Interviewer: The target is the Rho-binding antiterminator from Saccharospirillum sp., or possibly one domain of it: MAAYQILDCDLHDYLEIACMHRYDLLVELLSGEQFNARALTTYTAKGKGEYLVLEADAGQQEVRIDRLLAITPLNPKACFGRVTFKP

The starting design is an 85-residue minibinder: MSEEMENLVYLIKKMNSYFQEGNFRRYRSSRRLVLELVLLIRRKYRRDPLFRRIKELAEKKSKGDDRKYNRESVKLLKKYGFLPQ

Co-folded model of the target and the binder:
Amino acid sequence: MAAYQILDCDLHDYLEIACMHRYDLLVELLSGEQFNARALTTYTAKGKGEYLVLEADAGQQEVRIDRLLAITPLNPKACFGRVTFKP
Amino acid sequence: MSEEMENLVYLIKKMNSYFQEGNFRRYRSSRRLVLELVLLIRRKYRRDPLFRRIKELAEKKSKGDDRKYNRESVKLLKKYGFLPQ
Repeated sequence: MAAYQILDCDLHDYLEIACMHRYDLLVELLSGEQFNARALTTYTAKGKGEYLVLEADAGQQEVRIDRLLAITPLNPKACFGRVTFKP
Repeated sequence: MSEEMENLVYLIKKMNSYFQEGNFRRYRSSRRLVLELVLLIRRKYRRDPLFRRIKELAEKKSKGDDRKYNRESVKLLKKYGFLPQ
């Protein structure tokens, strides 16, 4: 059991937790693309939606949250496993 | 600053940002996460001056004055150098 436990979360909370911990994630997109990246923060672009900011080997990139299929923390002590954002 | 205290400061900043944006759904979720983290780490950080103030503010919020809570938590983070003046 991870040292930090969230008992009642909406799905967006997992993004905040991942960013708070700077987790290394396996990121899965609705397109089927997958890649590893470190969670940095989220932000809202006025008129364009909410984005997850990530750090990958190739540099910083952003993913609009409605394009996410799932995230999975890769850290051994992560407080959650694979979380899906779409049914 | 310790990792858990850094995590707590991060969450409070996110909570304050959502409140200022009028994103009250995200604000309420972040507020819940702040309280949960406070409760999780309170034994370890009970003597930390910043933690004690954060805990006091979070507990007072139960009285339903969200505007005061956000104003006071911003003031506190500015005092400790985590937000610009």

Where do they meet?

Designer: The site spans a helical stretch of the target, including H12, D13, E16, C19 and M20, and strand residues such as T42 and E50. The binder covers it with its first two helices. All structures here are computed, and whether an edit helps or hurts binding is a prediction that no measurement has confirmed.

Interviewer: What comes of E21V in the binder's first helix, together with L37Y in its second?

Designer: Predicted affinity rises, and this mutant becomes the running best. The binder's L37 only grazes the target's M20, whereas Y37 packs against it, plausibly because the larger ring reaches the methionine. V21 gives up a faint contact with the target's T44. Elsewhere, the binder's S29 gains a hydrogen bond to D13, and its Y18 stops packing on E16. Both edits carry forward, though neither can be credited alone.

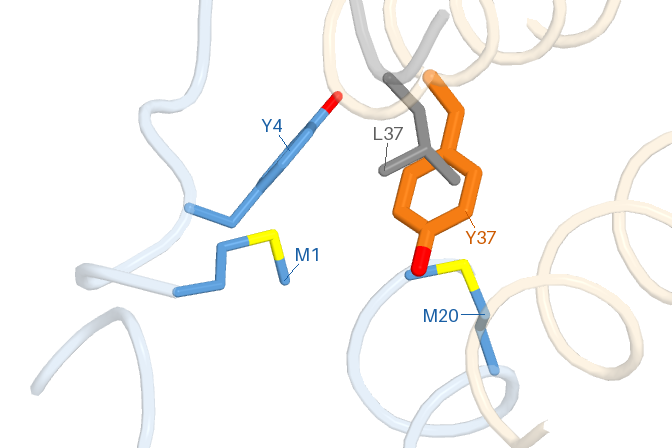
L37Y, with the old side chain in gray, the new one in orange and target residues M1, Y4 and M20 in blue. In every panel, a dashed line is a polar contact in that particular model; some don't hold up in repeat predictions, and the text doesn't count them.

Interviewer: And R26Y, in the second helix?

Designer: It is strongly disfavored by the calculation. The binder's R26 lies against the target's H12 and forms a salt bridge with E50. Tyrosine keeps the H12 contact, adds packing on I6, L7 and C9, and hydrogen-bonds to the L7 backbone. Those gains apparently cannot make up for the lost charge pair.

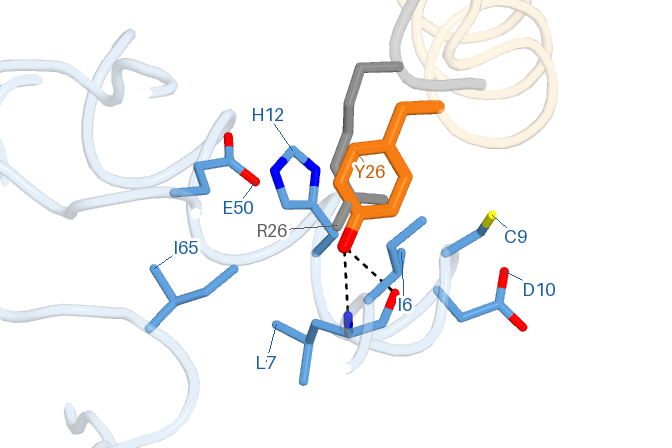
R26Y with target residues including I6, L7, C9, H12 and E50.

Interviewer: What about a smaller polar residue there, R26N?

Designer: Predicted affinity falls sharply. Asparagine hydrogen-bonds to the target's H12 and E50 and still packs on H12, but it is neutral. Reaching the same partners seems to be no substitute for a salt bridge.

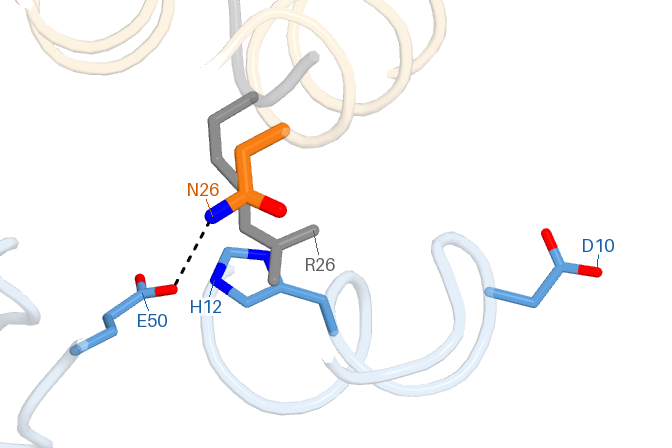
R26N beside the target's D10, H12 and E50.

Interviewer: How does Y18L, in the first helix, fare with Y37M?

Designer: The calculation strongly disfavors the pair and finds no reliable placement for the binder. In the running best, Y18 hydrogen-bonds to the target's E16 and T42, which a leucine side chain cannot do. Methionine also replaces the ring resting on M20, so either edit could be responsible.

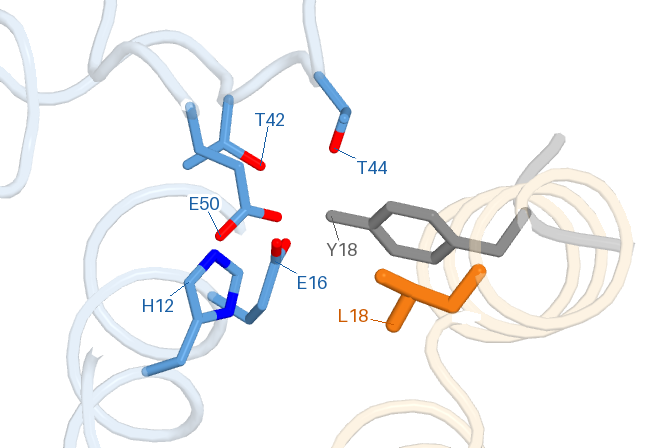
Y18L with target residues including H12, E16 and T42.

Interviewer: Suppose Y10I in the first helix is combined with R32N in the second.

Designer: Predicted affinity drops steeply. The binder's Y10 hydrogen-bonds to the target's E16 and packs on C19 and M20, while isoleucine holds no lasting contact. The binder shifts, and its Y18 loses the bonds to E16 and T42. R32 bonds to the target's D8 and D13 in the starting design, but has no stable partner in the running best, and neither does N32. That points toward Y10I without isolating it.

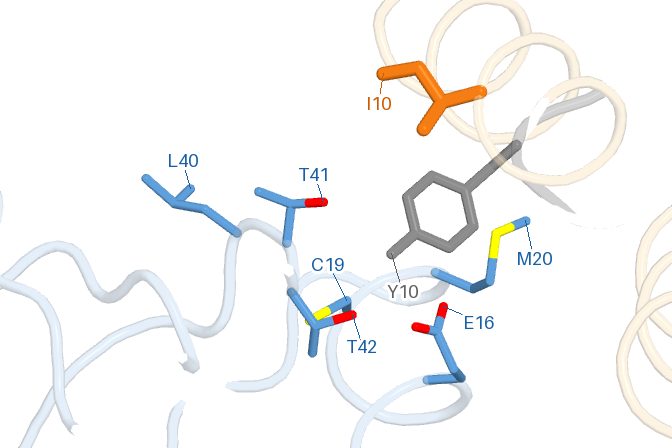
Y10I with target residues including E16, C19 and M20.

Interviewer: What does R26A do?

Designer: This mutant is heavily disfavored by the calculation. Alanine has neither the reach to cover the target's H12 nor the charge to pair with E50, and no dependable model of the complex emerges.

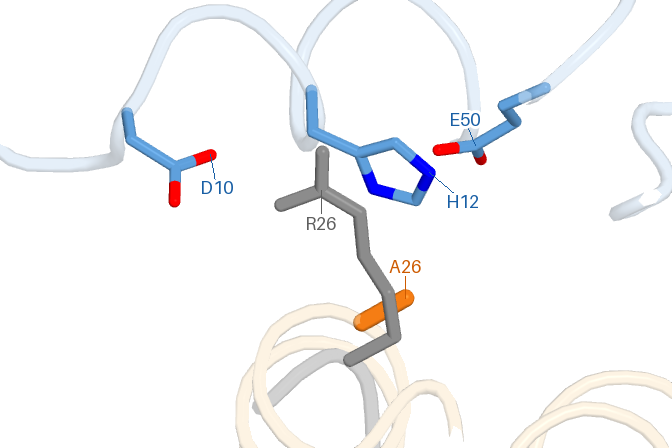
R26A near the target's D10, H12 and E50.

Interviewer: How about N23D, in the loop between the helices, with L33K in the second helix?

Designer: Predicted affinity falls. The binder's N23 brushes the target's T44 and E50; aspartate loses that contact, perhaps repelled by E50. K33 turns leucine's packing on the target's D13 into a salt bridge, and the binder's E6 pairs with R22. However, the Y18 bond to T42, the S29 bond to D13 and the Y37 packing on M20 all disappear. New salt bridges do not guarantee a better interface.

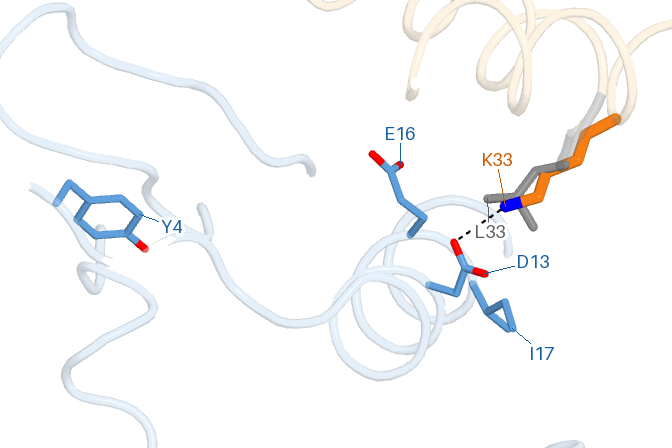
L33K with the target's Y4, D13, E16 and I17.

Interviewer: And K14V, in the first helix, with N23R?

Designer: The calculation disfavors them by a wide margin, leaving the binder's position uncertain. Its K14 hydrogen-bonds to the target's T42, including the backbone, and valine is short and nonpolar. That is a plausible cause, but a bulky arginine in the loop could also interfere.

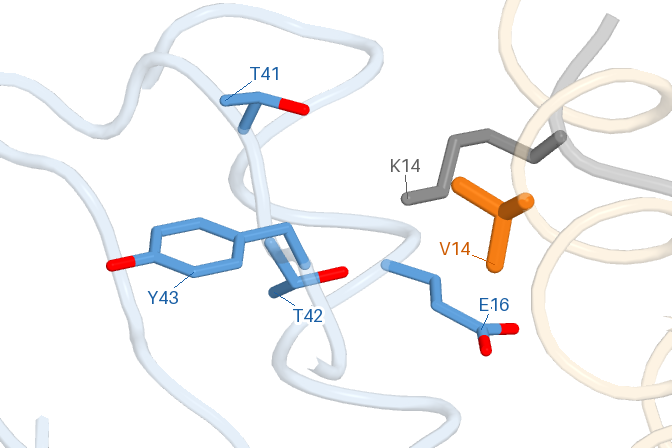
K14V with the target's E16, T41, T42 and Y43.

Interviewer: What happens with N7I, near the start of the first helix?

Designer: There is a large fall in predicted affinity. The binder's N7 packs against the target's M20, and although isoleucine might seem a natural neighbor for methionine, the mutant has no trustworthy bound arrangement. Its branched shape may fit poorly, but the contacts do not settle the reason.

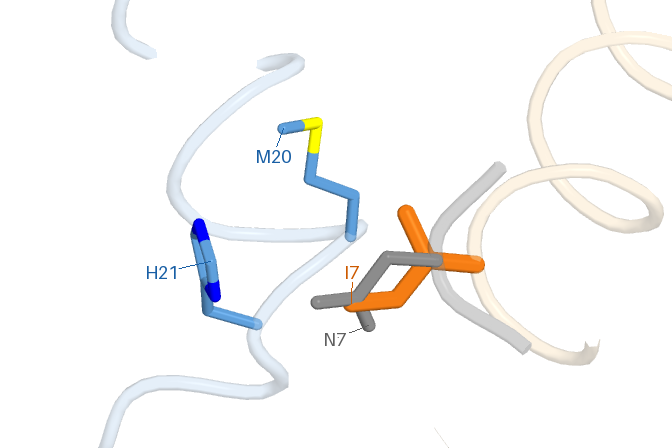
N7I next to the target's M20 and H21.

Interviewer: How does R26W compare with the running best?

Designer: It is strongly disfavored by the calculation. Tryptophan packs on the target's H12, E50 and I65, and the binder shifts, but the salt bridge is gone. Tyrosine, asparagine, alanine and tryptophan differ widely in size and all lack arginine's positive charge, which suggests that the charge matters here.

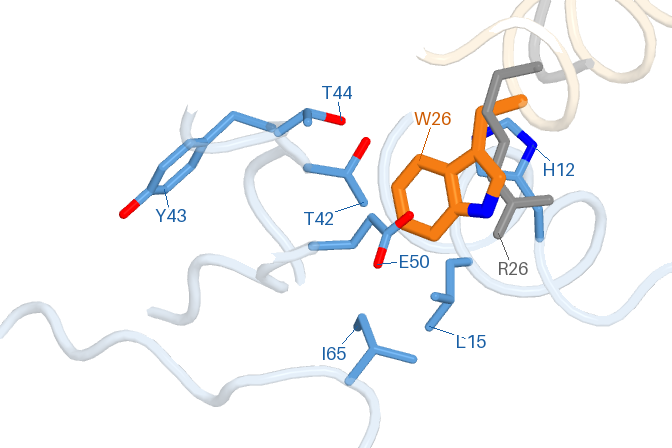
R26W with target residues including H12, E50 and I65.

Interviewer: What about R32Y by itself?

Designer: Predicted affinity falls. Neither arginine nor tyrosine stays in contact with the target, so the contacts offer no explanation. It does mean that position 32 cannot be assumed neutral when edited alongside something else.

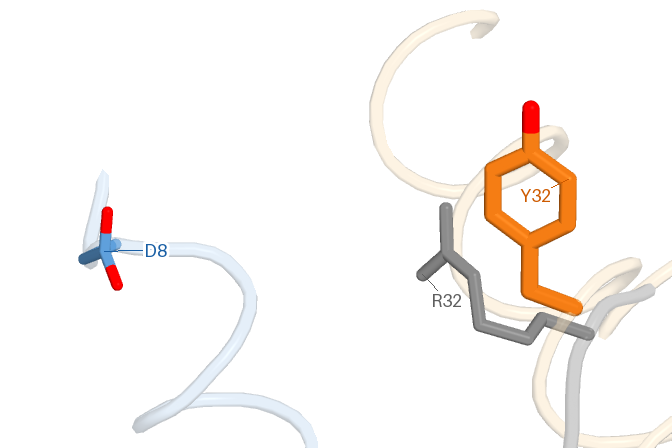
R32Y with the target's D8.

Interviewer: And Y10K?

Designer: The calculation disfavors it heavily and cannot place the binder with confidence. Lysine could in principle pair with the target's E16, but it lacks the flat ring that rests on C19 and M20. Together with the Y10I mutant, this suggests that the position needs tyrosine's combination of ring and hydroxyl.

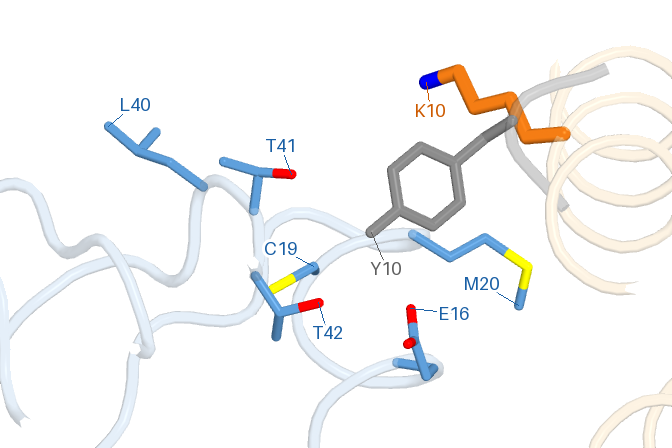
Y10K with target residues including E16, C19 and M20.

Interviewer: What is the outcome for Y18F with R32T?

Designer: Predicted affinity is much lower. Phenylalanine lacks the hydroxyl that bonds the binder's Y18 to the target's E16 and T42, and it only skims those residues, H12 and T44. T32, like the arginine, has no persistent contact. The missing hydroxyl is a likely cause, consistent with the Y18L mutant, though the edit at 32 may contribute.

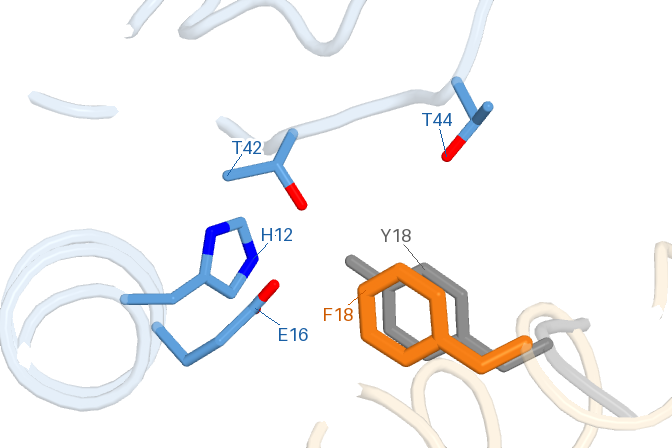
Y18F with the target's H12, E16, T42 and T44.

Interviewer: How does E36Y, in the second helix, turn out?

Designer: It is strongly disfavored by the calculation. Neither side chain engages the target steadily, and the binder's N23 even gains a hydrogen bond to E50. The contacts leave this loss unexplained.

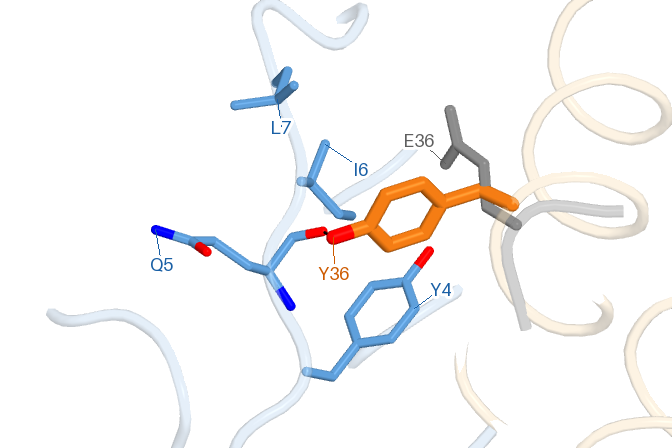
E36Y with the target's Y4, Q5, I6 and L7.

Interviewer: What does K14Q do?

Designer: It is favored by the calculation and joins E21V and L37Y in the running best. Glutamine keeps lysine's hydrogen bonds to the target's T42, backbone included, adds bonds to E16 and T41, and packs on E16. Its amide can both donate and accept hydrogen bonds, which probably suits this cluster of threonines and a glutamate. Elsewhere, the binder's Y10 gains a bond to T41, its N23 bonds to T44 and its Y18 packs on H12, while S29 lets go of D13.

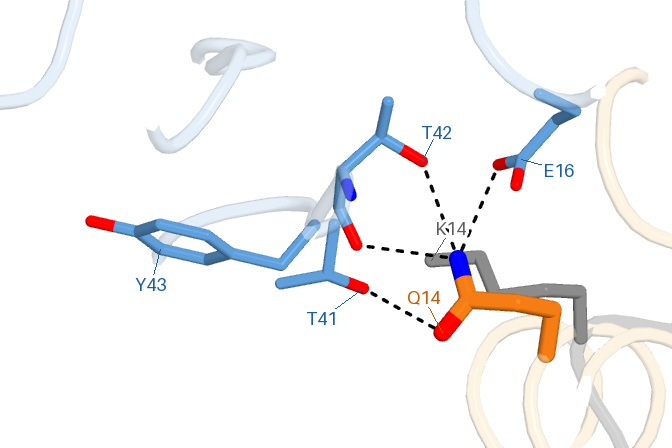
K14Q with the target's E16, T41, T42 and Y43.

Interviewer: And S17E in the first helix, with K61R in a loop?

Designer: Predicted affinity falls sharply against the new running best, and no convincing complex forms in the model. Neither of the binder's original residues has a lasting target contact, so the contacts cannot say why, or which edit is responsible.

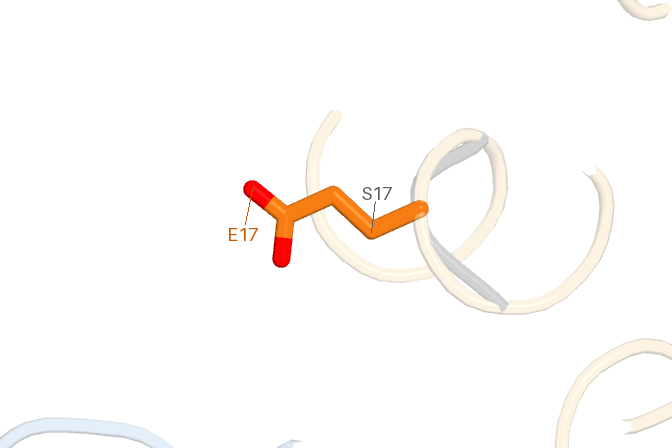
S17E laid onto the earlier design's pose, with no target residue close enough to be drawn.

Interviewer: Which design comes out best overall?

Designer: The one carrying K14Q, E21V and L37Y. Its predicted affinity is far above that of the start, and its interface is modelled with confidence. Its sequence is: MSEEMENLVYLIKQMNSYFQVGNFRRYRSSRRLVLEYVLLIRRKYRRDPLFRRIKELAEKKSKGDDRKYNRESVKLLKKYGFLPQ

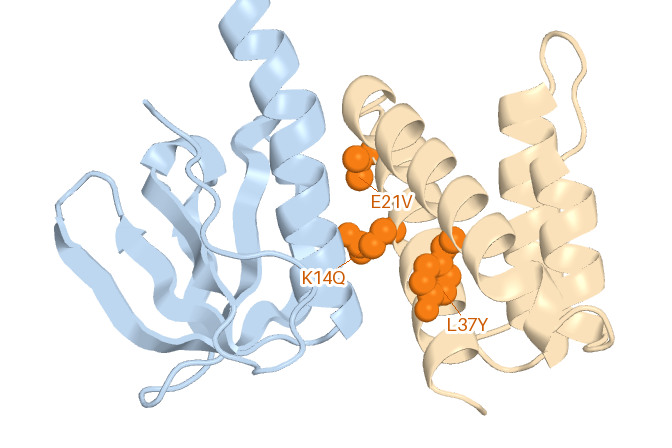
The whole final complex, with the target in pale blue, the binder in pale orange and the side chains that differ from the start as orange spheres.

Interviewer: So what does this target want from a binder?

Designer: The predictions favor a polar network beside a nonpolar patch. For the network, they favor glutamine at binder position 14, bonding to the target's E16, T41 and T42, and tyrosine at 18, bonding to T42 and resting on H12. Position 26 appears to need a long, positive side chain, with arginine spanning H12 and E50. Tyrosine at 10 links the network to the patch at C19 and M20, and the binder's N7, L11 and Y37 also surround M20, while L33 covers D13 and E16. The support for Y18, L33 and Y37 comes from paired edits, so it is less direct.

The predictions argue against removing the charge at 26, stripping the ring at 10 or the hydroxyl at 18, and putting isoleucine at 7. They also discourage treating positions such as 32 and 36 as free to change merely because they make no steady contact with the target.